Mutations at the Interface of a Minibinder and a DUF4180 Protein

The target is a DUF4180 domain-containing protein from Actinomycetota.

Target sequence: MDTGTRVEDRHGLRLLRLDGRTTVVATSDDVSDLVGGAWAAGADVVVVPVEGVAPAFFDLRSGLAGDVLQKVTNYHVVLAVLGDVSALTAASTSLRDLVRETDRGVHAWFVPDDAALDERLQRLAASRAARG

Starting minibinder sequence: SSERLDRYIRNMTERIEERAERNGTRVDREGLDRVLRVAEEYRRNPEEAERLWREIRDLLLDILAAV

Every structure and outcome described here reflects how a computational model sees the interface, and none comes from an experiment.

The first variant makes the mutation N11R in helix 1 of the binder, where the asparagine rests on the target's A40 and hydrogen bonds to its backbone. The predicted effect is neutral, and the starting design remains the incumbent. The arginine still touches A40 but gives up the hydrogen bond, while binder R15 gains one to the backbone of target W39. The two changes may roughly cancel.

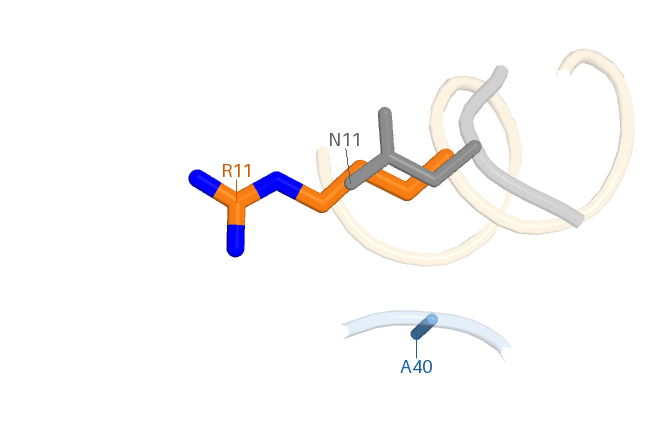
N11R beside target A40, with the old side chain in gray, the new one in orange and the target in blue. Only one of the repeated predictions is pictured each time, with dashes for its possible hydrogen bonds; only those that persist from model to model count as bonds in the text.

The next variant combines W53N and R57F in helix 3. W53 only grazes the target's D33, whereas R57 forms salt bridges with D29 and D33 and lies against S32. The pair comes out far behind in the prediction, with no reliable placement on the target. Removing a positive charge from an acidic patch is a plausible cause, although the two mutations cannot be separated here.

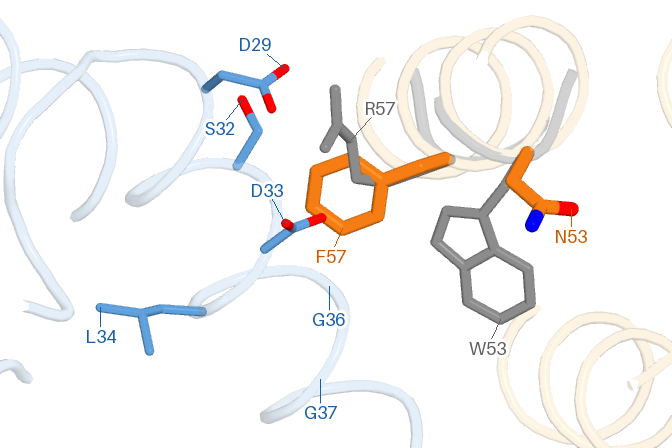
W53N and R57F overlaid on the incumbent's pose, near target D29, S32 and D33.

R57F is then paired with M12F, which replaces a helix 1 methionine lying against the target's W39 and A40. The result is a large predicted loss, again without a dependable pose. Suspicion falls on the shared R57F and its missing salt bridges, so little can be concluded about F12.

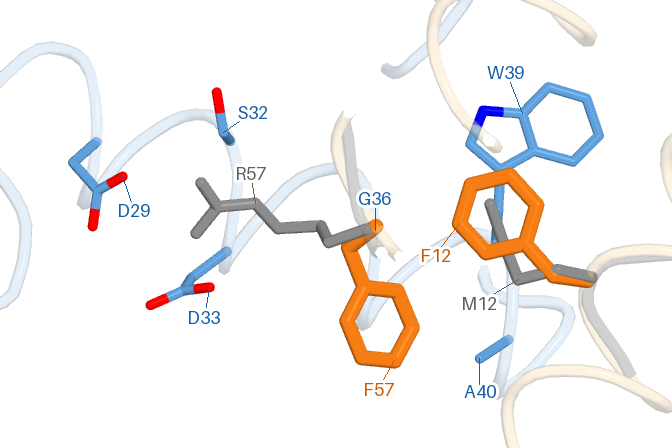
M12F and R57F overlaid on the incumbent's pose, with target D29, D33, W39 and A40.

L64F places an aromatic ring in helix 3, where the leucine contacts the target's W39. This is computed to be strongly unfavorable, and the binder's position becomes uncertain. The site may be shaped for leucine and unable to accommodate a larger, rigid side chain.

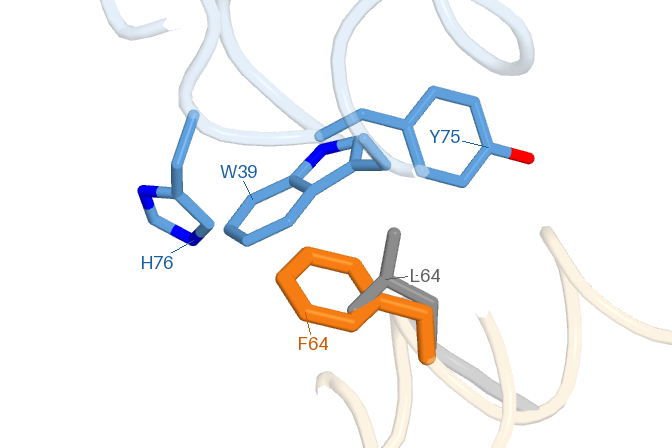
L64F with target W39, Y75 and H76.

One turn back along the same helix, L61W enlarges a leucine that sits against the target's S32 and Y75. The predicted effect is sharply negative. No trustworthy complex emerges, perhaps because the indole fits this space poorly and keeps the helix from settling against the target.

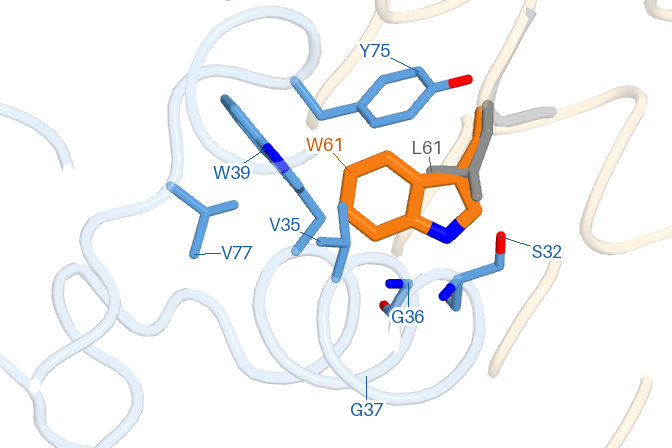
L61W overlaid on the incumbent's pose, among target S32, V35, W39 and Y75.

R57N exchanges the arginine that bridges the target's D29 and D33 for a short, neutral amide. The mutation is expected to hurt considerably. N57 hydrogen bonds to the backbone of target S32, and binder R54 takes up a salt bridge with D33. Binder Y8 and R15 also gain hydrogen bonds, to the backbone of target G36 and W39 respectively. These additions apparently cannot replace an arginine that engages both aspartates.

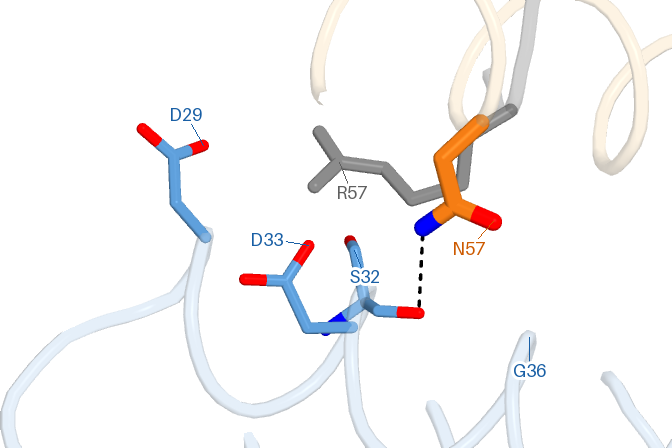
R57N with target D29, S32 and D33.

N11R and M12F are next applied together, altering neighbors that originally contact the target's A40 and, in the case of M12, W39. This variant comes out ahead in the prediction and becomes the incumbent, carrying both mutations forward. R11 stays on A40, and F12 lies against G36 and W39. Elsewhere, binder R15 now touches target G42, and binder L64 reaches target Y75. Since N11R alone makes no clear difference, the gain probably comes from F12, possibly with help from R11. A glycine leaves an open patch on a helix, and a flat ring may cover that patch at G36 while meeting the tryptophan.

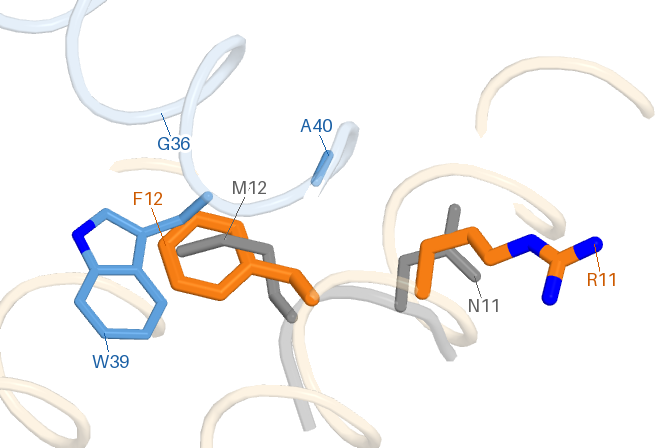
N11R and M12F with target G36, W39 and A40.

In the new incumbent, binder L64 touches both W39 and Y75 of the target, and L64M substitutes an unbranched, more flexible side chain. The predicted effect is negative. M64 keeps W39 but loses Y75, and although binder L61 picks up target V35, a hydrogen bond from binder R19 to target H76 disappears. Leucine's branched shape seems better suited to spanning the aromatic residues.

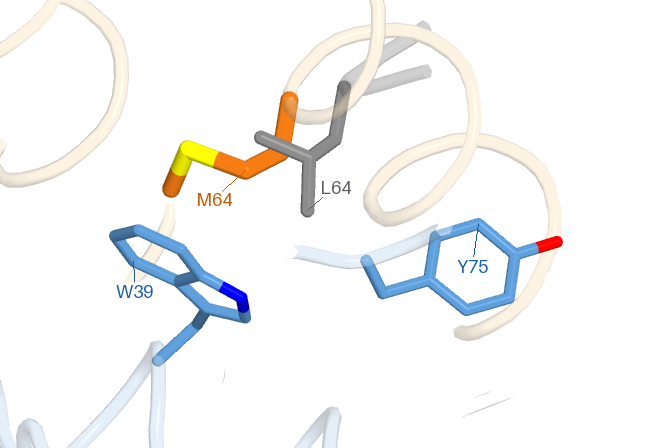
L64M with target W39 and Y75.

R57K retains a positive charge at the position that pairs with the target's D29 and D33. It is computed to be highly unfavorable, and no convincing pose is found. Charge alone appears insufficient, perhaps because lysine's single ammonium group lacks the reach and the broad hydrogen bonding edge of arginine's guanidinium.

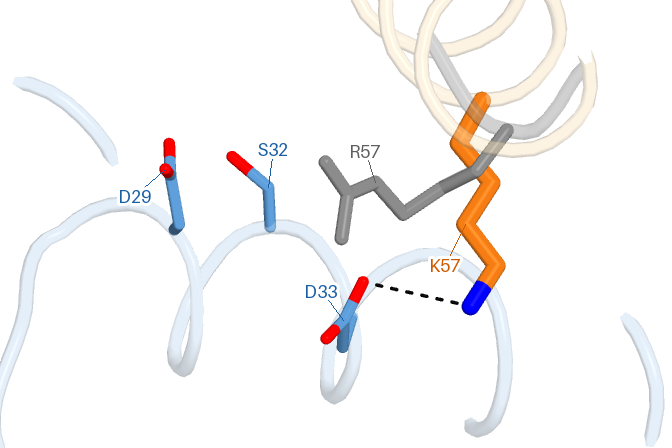
R57K with target D29, S32 and D33.

Near the end of helix 3, A65L extends an alanine that touches the target's Y75. The mutation yields a predicted gain and is kept in the incumbent. L65 maintains the contact with Y75 and also reaches target N74, so it probably buries surface that a methyl group leaves exposed.

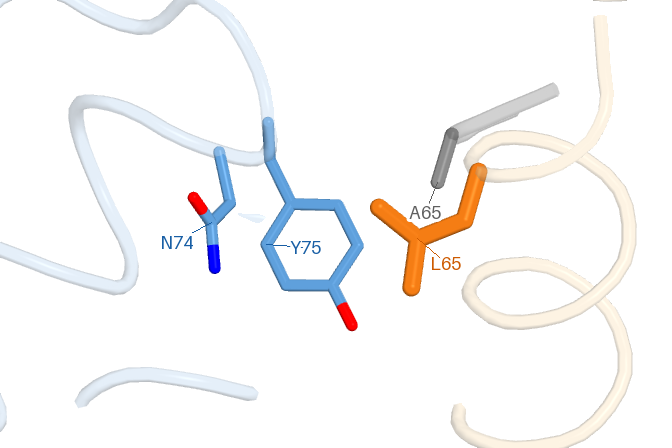
A65L with target N74 and Y75.

On this background R57F is examined alone, putting a nonpolar ring in place of the arginine that lies along the target's S32 and bridges D29 and D33. It falls far behind in the prediction and has no well-defined pose. Phenylalanine offers the carboxylates neither charge nor hydrogen bonds, and this one mutation could account for the losses in both earlier pairs that contain it.

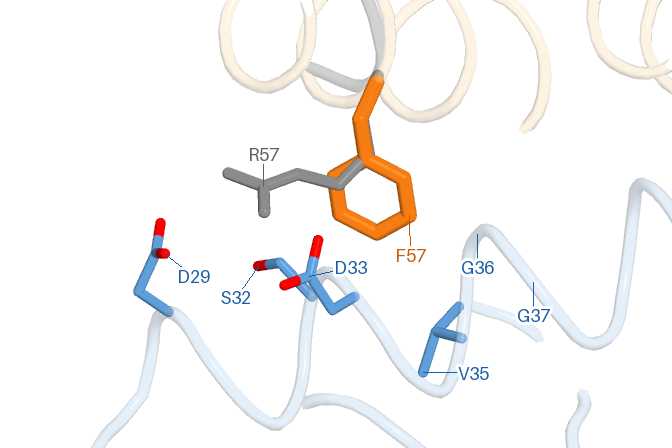
R57F overlaid on the incumbent's pose, near target D29, S32 and D33.

R57L replaces the same salt-bridging arginine with a smaller, aliphatic residue that favors helices. A large predicted loss follows, and the binder cannot be placed with any certainty. The difficulty at this position is therefore unlikely to be just aromatic bulk, since leucine would also leave the target's aspartates without their partner.

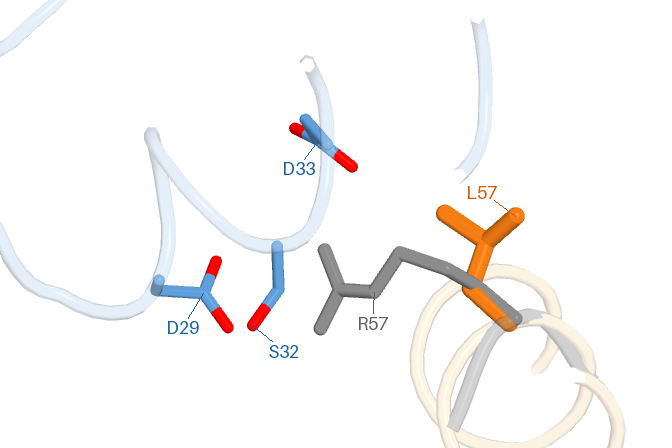
R57L overlaid on the incumbent's pose, near target D29, S32 and D33.

L61I preserves the size of the leucine that contacts the target's S32 and Y75 but moves its branch closer to the backbone. This is expected to hurt substantially. I61 still touches Y75 but no longer meets S32, and binder R19 loses both its packing and its hydrogen bond with target H76. Together with L61W, the result suggests a site sensitive to shape, where a local mismatch may disturb contacts made by another helix.

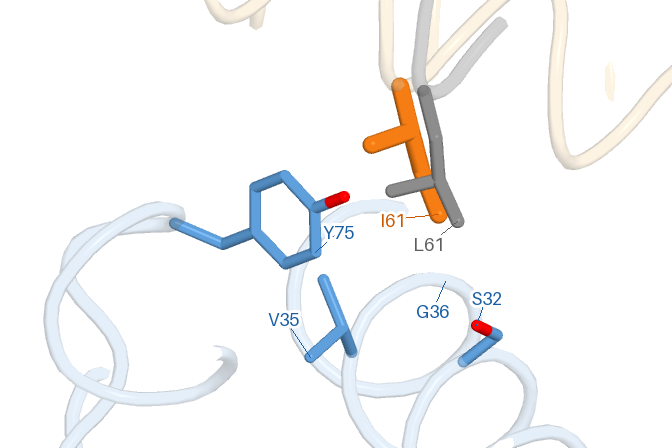
L61I with target S32, V35, G36 and Y75.

L61Y and L64F together introduce aromatic rings in place of two leucines, the first lying against the target's S32 and Y75 and the second against W39 and Y75. The combination is computed to be very unfavorable and gives no credible binding arrangement. L64F already incurs a large predicted loss alone, so the share due to Y61 is unknown, but poor fit of the rings would agree with the earlier results at both positions.

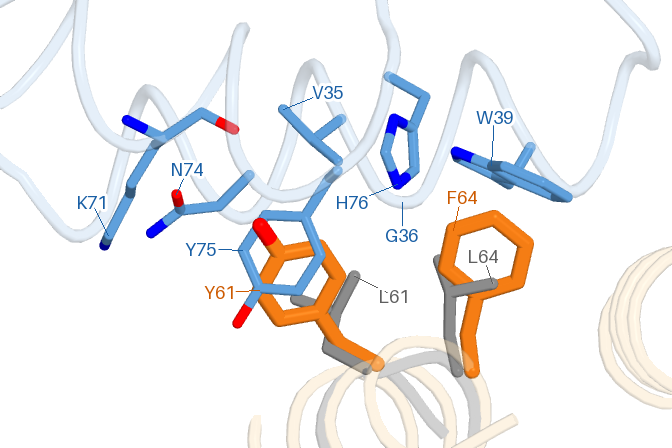
L61Y and L64F overlaid on the incumbent's pose, with target V35, W39, N74 and Y75.

Back in helix 1, R15N shortens an arginine that rests on the target's W39 and G42. The predicted effect is positive, and this variant takes over as the incumbent. N15 gives up G42 but remains against W39 and hydrogen bonds to its backbone. A short amide may make that bond at less cost in flexibility than arginine, which forms it only in some variants.

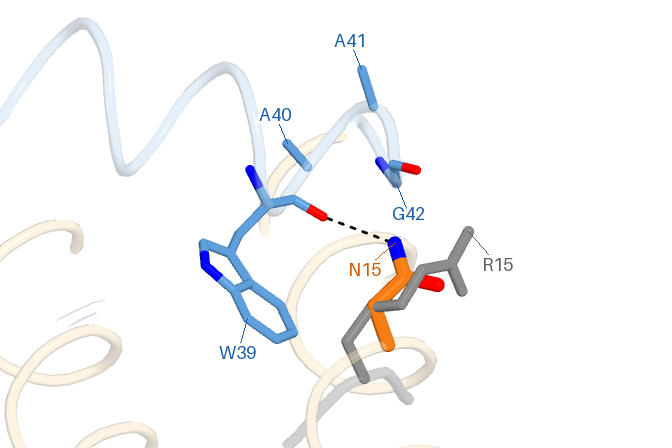
R15N with target W39, A40, A41 and G42.

With N15 in place, R57K again puts lysine at the site facing the target's D29, S32 and D33. The variant comes out far behind in the prediction. This time a pose is obtained, in which K57 pairs with D33 but misses D29 and S32. Binder L61 gains target V35, while binder R19 loses its hydrogen bond to target H76. The partial salt bridging supports the inference that arginine's geometry matters along with its charge.

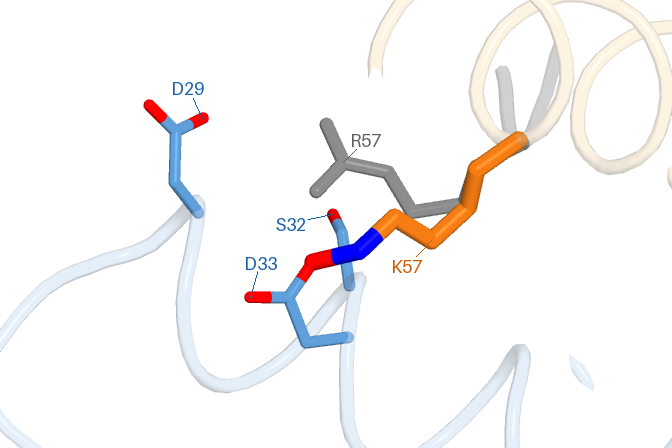
R57K with target D29, S32 and D33.

The best design overall carries N11R, M12F, R15N and A65L. It comes out far ahead of the starting design in the prediction, and its interface is modelled with confidence.

Final sequence: SSERLDRYIRRFTENIEERAERNGTRVDREGLDRVLRVAEEYRRNPEEAERLWREIRDLLLDILLAV

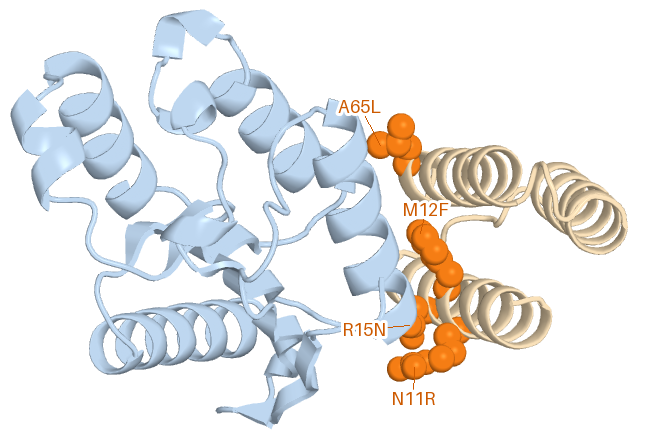
The final complex, with the target in pale blue, the binder in pale orange and the side chains that differ from the start as orange spheres.

For this target, the predictions favor arginine at binder position 57, where it engages both D29 and D33; lysine, asparagine, leucine and phenylalanine all bring large predicted losses. They favor leucine at 61, against the target's S32 and Y75, and at 64, against W39 and Y75. Aromatic rings at these two positions are best avoided, as are isoleucine at 61 and methionine at 64. Added nonpolar bulk is favored instead at 65, where leucine covers the target's N74 and Y75.

On helix 1, the predictions favor phenylalanine at 12, over the target's G36 and W39, and a short amide at 15 that can hydrogen bond to the W39 backbone. Position 11 accepts asparagine or arginine beside target A40, although R11, which bonds to that residue's backbone in the final model, also lies near the like charge of target R14. Binder Y8, on target G36 and A40, and binder R19, on target W39 and H76, complete the modelled interface, but neither is mutated, so their side chain preferences remain unknown.